Scientist: The target is a nucleic acid-binding protein from Spirosomataceae: MILIDTSILIEYFRKQHKNKTLLFKLFSENESLAISVITKYELLIGSNQQQDLFWEFLLQQLTVISLDEAIIDETISIKKELKVKNNEIGLANMIIAAKARFNDFELATLNINHFNKVNRLRIVRI

The starting nanobody, numbered sequentially along its chain, is: DVQLQESGGGLVQAGGSLRLSCAASGSIDSMHMVGWWRQAPGKEREFVARILSKNFTLLADSVKGRFTISIDSAENTLALQMNRLKPEDTAVYYCFATNDKGYWGQGTQVTVSS

A model of the two together, with the target as the first chain:
């Protein structure tokens, strides 16, 4: 299972040539792609009425993974690991990293430099 | 703007075959992604197959070797050939297509009796 973040979905939305996006490549190779419920929130809270139909259709092609106590515990571990090394990433990114690491998913993102700071996180090779 | 309409569903015995068709009111060749999902009663929807840009075909592991997805450009249709059907293939099958917008069909019932 591959977990994707907001950056992947925004690239797909913005690019005129959808066949040149990372999401297109991922859909061509993987029957199932996942997002966090946090990613769903980020897409829809910033969306207007016209964009809602696009996002709702695209979300129906994805598996939306809920947030539970186990993921919060993993997020806390990541936060403490990053603090020891004086590294910081935002809460949403820590939750996404926690979901990927806890479930042993690969993470697909355009923000590789942010996520490279997290130990034992598998990032999709482009 | 684009209407999708499925056909070819019905009742079939296990081991049998069905061919689903999805007719589009707009050019199916212009779509970035086309495919099929299914939903059995009381279950979550399930990916079946997709074609991206007419070149990249992916089938779910549960149907590989039994199902084939194809585009008929002359008829402007998306097809799902389903062979060696099993009772667990019983579901409503929905075609979908997308360009800068997304489209769903109404669904067609497939029932596989043992």
């Amino acid at each position: 299972m591959i977990l994707i973040d907001t950056s992947i979905l925004i690239e797909y939305f913005r690019k005129q040539h959808k066949n040149k996006t990372l999401l297109f490549k991922l859909f061509s190779e993987n029957e199932s792609l996942a997002i966090s419920v946090i990613t769903k929130y980020e897409l829809l809270i910033g969306s207007n009425q016209q964009q809602d139909l696009f996002w709702e259709f695209l979300l129906q092609q994805l598996t939306v993974i809920s947030l539970d106590e186990a993921i919060i515990d993993e997020t806390i571990s990541i936060k403490k690991e990053l603090k020891v090394k004086n590294n910081e990433i935002g809460l949403a990114n820590m939750i996404i990293a926690a979901k990927a690491r806890f479930n042993d998913f690969e993470l697909a993102t355009l923000n590789i430099n942010h996520f490279n700071k997290v130990n034992r996180l598998r990032i999709v090779r482009i | 703007d684009v209407q999708l309409q499925e056909s070819g569903g019905g009742l079939v015995q296990a081991g049998g075959s069905l061919r689903l068709s999805c007719a589009a009111s707009g050019s199916i060749d212009s779509m970035h992604m086309v495919g099929w999902w299914r939903q059995a009663p009381g279950k979550e929807r399930e990916f079946v197959a997709r074609i991206l840009s007419k070149n990249f075909t992916l089938l779910a592991d549960s149907v590989k070797g039994r199902f084939t997805i194809s585009i008929d450009s002359a008829e402007n249709t998306l097809a799902l050939q389903m062979n060696r059907l099993k009772p667990e293939d019983t579901a409503v099958y929905y075609c979908f297509a997308t360009n800068d917008k997304g489209y769903w069909g109404q669904g067609t019932q497939v029932t596989v009796s043992s």

All structures and binding outcomes here are computed, and none has been measured.

What does S53K+N99D do?

Colleague: The modelled interaction gets much weaker. In the starting design, Ser53 in CDR2 rests against the target's Phe24, and Asn99 in CDR3 grazes its Tyr12. New charges beside those rings may be unwelcome, but the variant can't be placed reliably, so the cause is unclear.

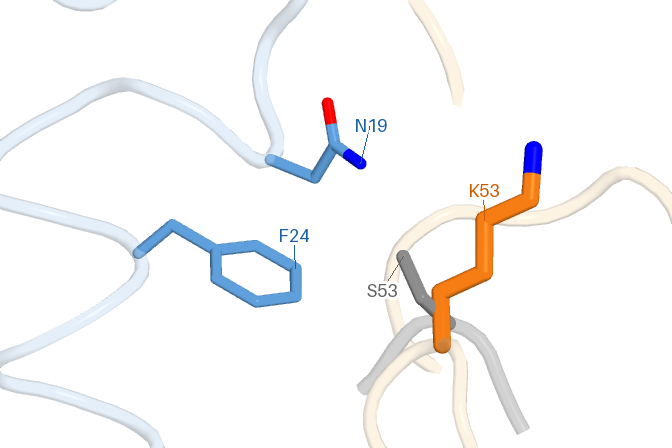
S53K near the target's Asn19 and Phe24, with the old side chain gray, the new one orange and target residues blue. Only one of the repeated predictions is pictured each time, with dashes for its possible hydrogen bonds; the text counts only contacts that most of the models share.

Scientist: What about H32D+T57I+L58V?

Colleague: The modelled interaction strengthens, making this the running best. In CDR1, Asp32 keeps histidine's contact with the target's Lys18, where a negative charge plausibly helps. In CDR2, the shorter Val58 trades the target's Asn30 and Glu31 for Ser28, while position 57 has no lasting contact before or after. No single swap can take the credit.

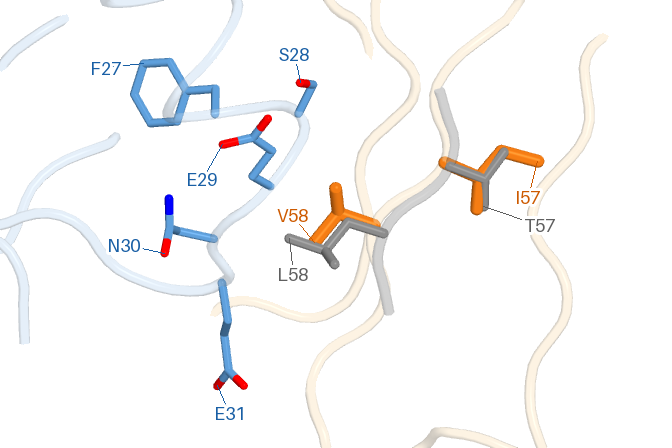
L58V and T57I beside the target's stretch from Phe27 to Glu31.

Scientist: And T98M+G102N, both in CDR3?

Colleague: That greatly weakens the modelled interaction. The binder's Thr98 lies against the target's Phe57, which Gly102 just brushes. Both replacements add bulk near that ring, but without a dependable predicted complex I can't say whether either crowds it.

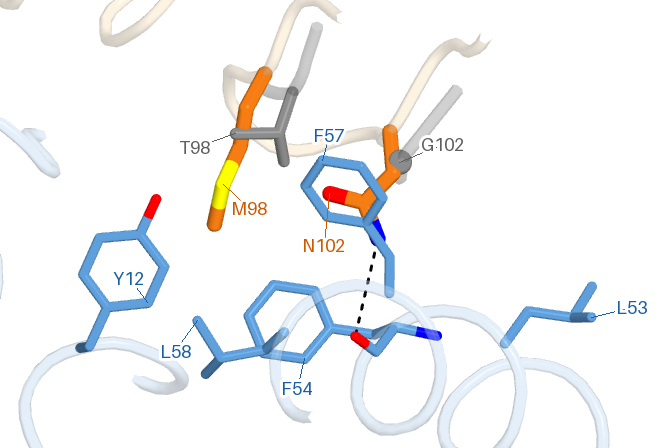
T98M and G102N with the target's Tyr12, Phe54, Phe57 and Leu58.

Scientist: How does M33N+F56N+F96N fare?

Colleague: The modelled interaction is far weaker, and its geometry is uncertain. The binder's Met33 covers the target's Phe27, its Phe56 meets Phe24 and Ser28, and its Phe96 meets Phe57 and Gln61. Small, polar asparagines probably replace too much of the nonpolar surface facing those rings.

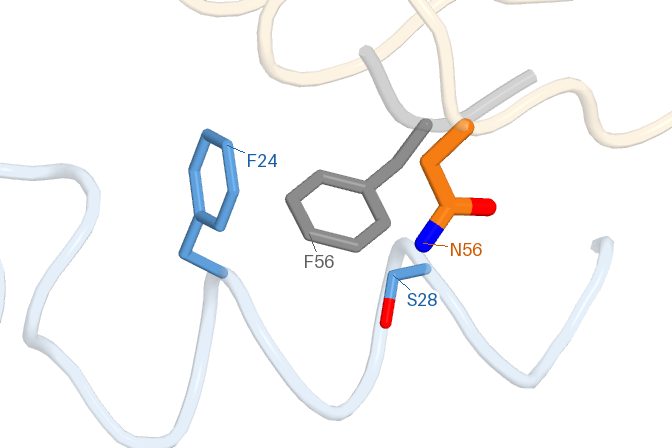
F56N next to the target's Phe24 and Ser28.

Scientist: What happens with L52V+G102N?

Colleague: The modelled interaction weakens sharply, leaving no trustworthy placement. Leu52 in CDR2 nestles among the target's Phe24, Phe27 and Ser28, and valine is a carbon shorter. G102N, near the target's Phe57, has now appeared in two losing variants, though neither isolates it.

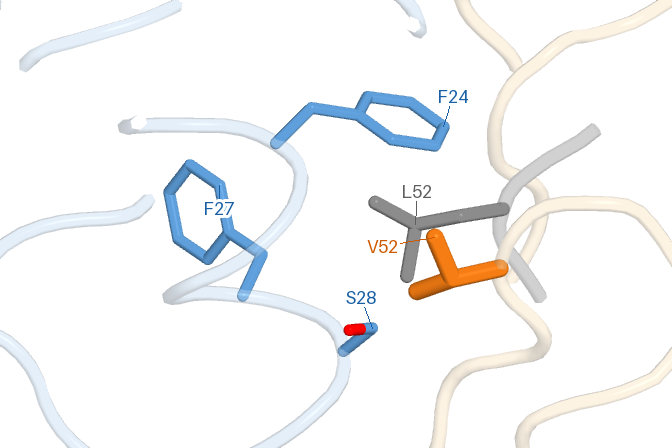
L52V among the target's Phe24, Phe27 and Ser28.

Scientist: Take D32E+R50K+Y103L.

Colleague: A much weaker modelled interaction results, with no clear binding arrangement. Arg50 in CDR2 lies against the target's Phe27 and hydrogen-bonds to the backbone of Phe27, Asn30 and Glu31. Lysine keeps the charge but lacks the flat, branched tip, so it may not span that network. The other swaps lengthen the binder's Asp32 beside the target's Lys18 and remove a ring that skims the target's Phe57.

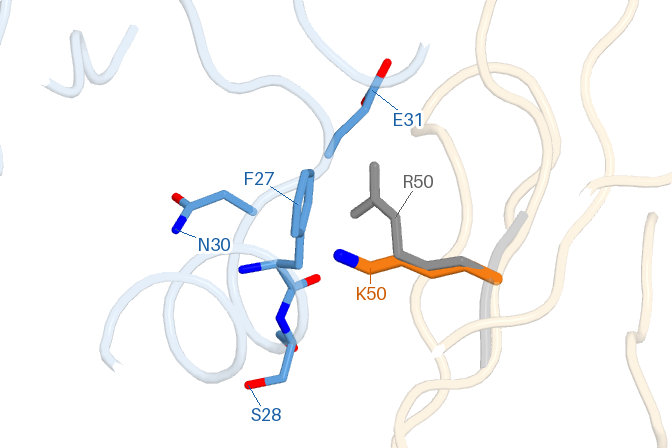
R50K laid onto the earlier design's pose, with the target's Phe27, Ser28, Asn30 and Glu31.

Scientist: What comes of N99G+G102N?

Colleague: The modelled interaction gets far weaker. The binder's Asn102 now presses against the target's Phe57, while Gly99 keeps a faint touch on Lys18 and loses one on Phe54. Over in CDR2, Ser53 and Phe56 both leave the target's Phe24. That suggests a shifted fit, with a local gain paid for elsewhere.

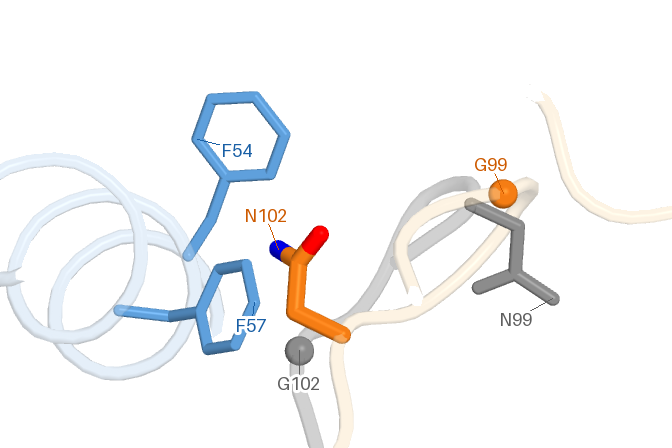
G102N and N99G near the target's Phe54 and Phe57.

Scientist: And L52G+F56R+D100F?

Colleague: The modelled interaction is weakened severely, and no credible complex emerges. Glycine removes the binder side chain set among the target's Phe24, Phe27 and Ser28, and arginine puts a charge beside the same patch. That could undo the CDR2 fit. The binder's Asp100 only grazes the target's Phe54, so the new ring's effect is hard to judge.

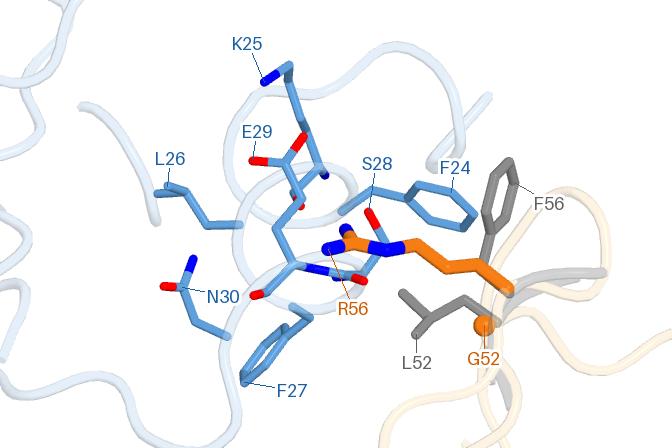
F56R and L52G laid onto the earlier design's pose, along the target's Phe24 to Asn30.

Scientist: How about R50Y+F96V?

Colleague: It makes the modelled interaction much weaker, with the placement unresolved. Tyrosine can't reproduce the hydrogen bonds from the binder's Arg50 to the target's backbone, and valine has less reach than the binder's Phe96 toward the target's Phe57 and Gln61. Either loss could matter.

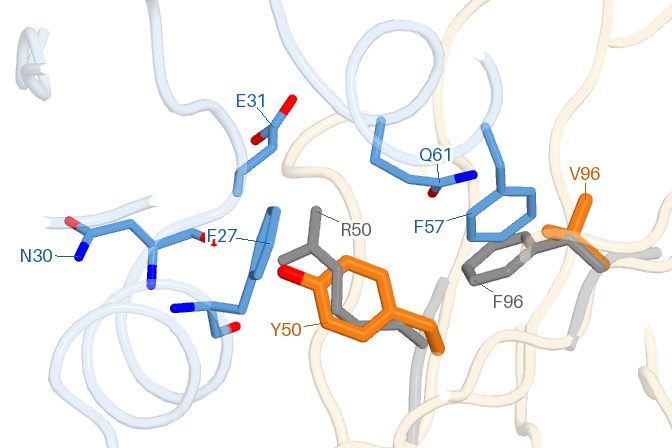
R50Y and F96V laid onto the earlier design's pose, with the target's Phe27, Asn30, Glu31, Phe57 and Gln61.

Scientist: What does K54R+V58L+G102P give?

Colleague: A far weaker modelled interaction, with no reliable structure. The binder's Lys54 has no persistent contact, and leucine at its position 58, beside the target's Ser28, is tolerated in the starting design. I therefore suspect proline, which would restrict the CDR3 backbone near the target's Phe57.

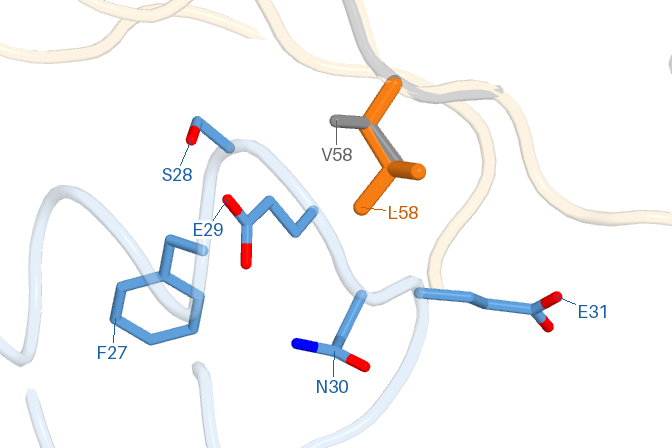
V58L laid onto the earlier design's pose, beside the target's Phe27 to Glu31.

Scientist: Consider M33F+F96R+G102Y.

Colleague: The modelled interaction becomes much weaker. A rigid ring replaces the binder's flexible Met33 against the target's Phe27, while a charge and another large ring arrive near the target's Phe57. Crowding or a buried charge could be responsible, but the prediction is too uncertain to tell.

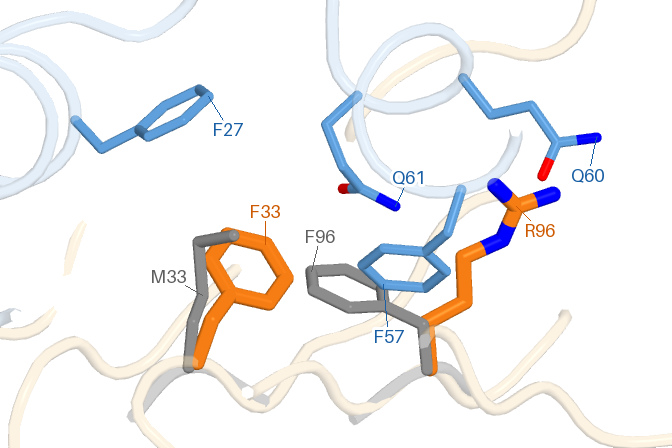
M33F and F96R laid onto the earlier design's pose, with the target's Phe27, Phe57, Gln60 and Gln61.

Scientist: What follows from R50K+F96G+T98E?

Colleague: Here the modelled interaction weakens drastically, and the binder has no well-defined position. It gives up the arginine that grips the target's backbone. The target's Phe57 also loses an aromatic partner and gains an acidic neighbour, probably a poor trade for a hydrophobic ring.

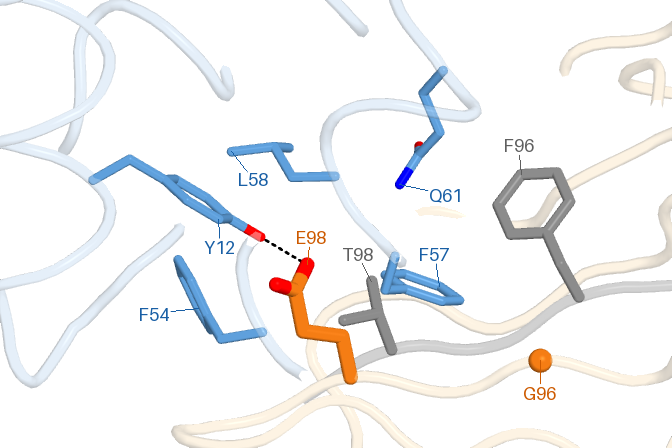
T98E and F96G with the target's Tyr12, Phe54, Phe57, Leu58 and Gln61.

Scientist: And R50Y+N99A?

Colleague: Much weaker, with no convincing arrangement for the modelled interaction. The binder's Asn99 makes only glancing contact with the target's Lys18 and Phe54, so losing Arg50's hydrogen bonds is the likelier cause, even with Phe96 left in place on the binder.

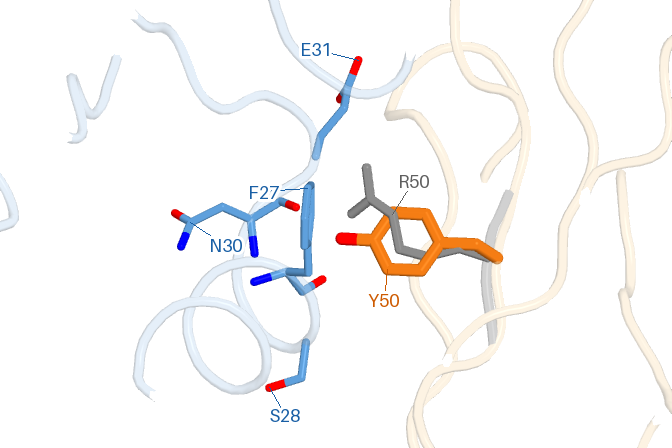
R50Y laid onto the earlier design's pose, with the target's Phe27, Ser28, Asn30 and Glu31.

Scientist: What about L52V+T98M?

Colleague: The modelled interaction gets stronger, and this becomes the running best. The binder's Val52 still meets the target's Phe24, Phe27 and Ser28. Its Met98 extends beyond the target's Phe57 to Tyr12 and Leu58, a surface that should suit a long, flexible, nonpolar chain. The binder's Asp32 gains a hydrogen bond to the target's Tyr12 and contact with Phe24, and its Val58 reaches Glu31, though its Phe56 leaves Phe24. Both swaps lost when paired with G102N, which points to that asparagine as the problem.

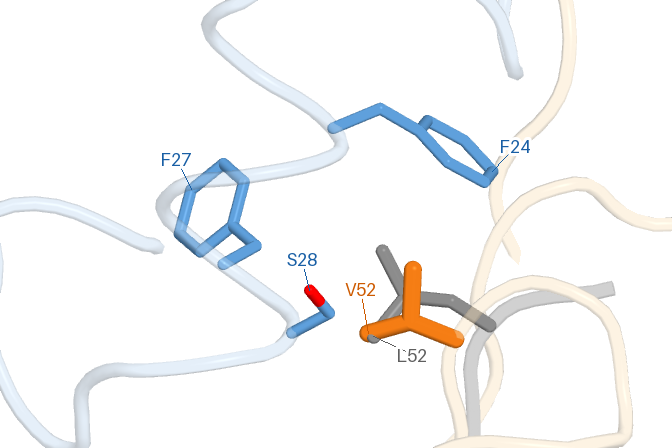
L52V with the target's Phe24, Phe27 and Ser28.

Scientist: How does V34M+N99G+G102N turn out?

Colleague: The modelled interaction weakens. Binder position 34 stays off the interface, and Asn102 again leans on the target's Phe57. Gly99 loses the backbone hydrogen bond Asn99 makes to the target's Tyr12. The binder's Asp32 lets go of Tyr12 and Lys18 for Asn19, and its Ser53 leaves the target's Phe24 as Met33 and Met98 reach it. Those new contacts apparently don't compensate.

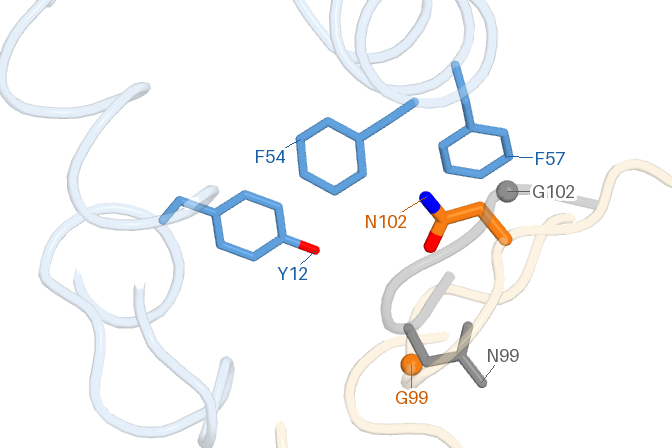
G102N and N99G near the target's Tyr12, Phe54 and Phe57.

Scientist: And D32I+R50K+V58M?

Colleague: That leaves the modelled interaction far weaker and its structure in doubt. Isoleucine can't make the side-chain hydrogen bond from the binder's Asp32 to the target's Tyr12, methionine adds length beside the target's Ser28 and Glu31, and the binder again loses Arg50. Any of these could contribute.

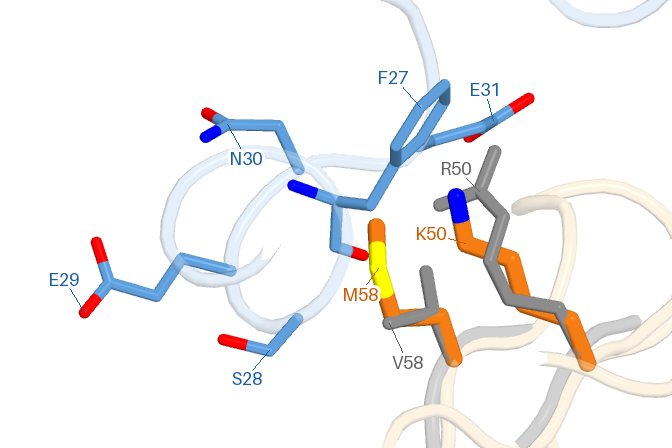
R50K and V58M laid onto the earlier design's pose, beside the target's Phe27 to Glu31.

Scientist: What does S53N+F56T+D100G do?

Colleague: It strengthens the modelled interaction and becomes the running best. The binder's Asn53 exchanges serine's contact with the target's Phe24 for a hydrogen bond to the backbone of Asn19. Thr56 keeps the contact with the target's Ser28, so a ring seems dispensable there, and Gly100 skims the target's Tyr12 and Lys18 as well as Phe54. Both binder methionines, 33 and 98, now meet the target's Phe24. The binder's Asp32 moves from Tyr12 and Lys18 to Asn19, and its Val58 leaves Glu31. The new hydrogen bond may help, but it isn't isolated.

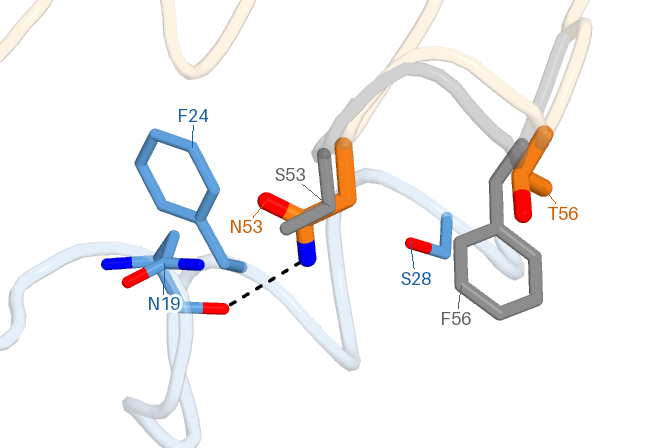
S53N and F56T with the target's Asn19, Phe24 and Ser28.

Scientist: And S30D+V58L+G100D?

Colleague: The modelled interaction gets weaker. Binder position 30 makes no lasting contact either way. Its Leu58 moves from the target's Ser28 to Asn30 and Glu31, and its Asp100 grazes only Phe54. The binder's Met98 regains the target's Leu58 and its Asn99 the backbone bond to Tyr12, while Asp32 loses Asn19. These mixed changes don't clearly explain the result.

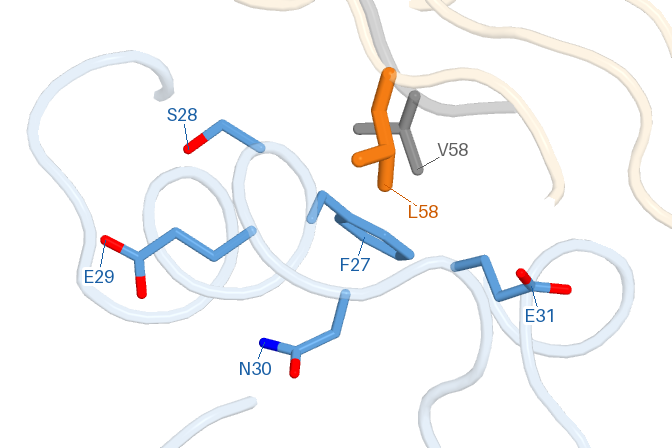
V58L beside the target's Phe27 to Glu31.

Scientist: Which design is best overall?

Colleague: The one carrying H32D+L52V+S53N+F56T+T57I+L58V+T98M+D100G. Its modelled interaction is much stronger than the starting design's, and its interface is predicted with confidence: DVQLQESGGGLVQAGGSLRLSCAASGSIDSMDMVGWWRQAPGKEREFVARIVNKNTIVLADSVKGRFTISIDSAENTLALQMNRLKPEDTAVYYCFAMNGKGYWGQGTQVTVSS

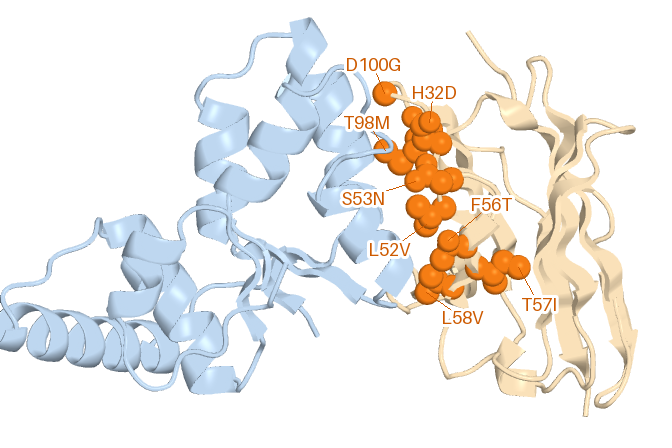
The whole final complex, with the target pale blue, the binder pale orange and side chains that differ from the start as orange spheres.

Scientist: So what does this target want from a binder?

Colleague: The predictions favor nonpolar cover for its helical phenylalanines: the binder's Met33 and Val52 over Phe24 and Phe27, its Phe96 and Trp104 against Phe57, and its Met98 bridging Phe24 and Phe57.

They also favor hydrogen bonds to the target's backbone, from the binder's Arg50 to Phe27, Asn30 and Glu31, and from its Asn53 to Asn19. In the framework, never varied here, Trp37 bonds to the target's Gln61, Arg45 to the backbone of Gln60 and Leu62, and Asp61 to Glu31 through backbone, despite their like charges, while Phe47 rests against Glu31. At the binder's edges, compact residues fit the best design: Asp32, Thr56, Val58 and Gly100.

The predictions disfavor replacing the binder's Arg50, even with lysine, or its Met33, Phe96 or Gly102. Every variant that does so has a weaker modelled interaction, although each carries other swaps too.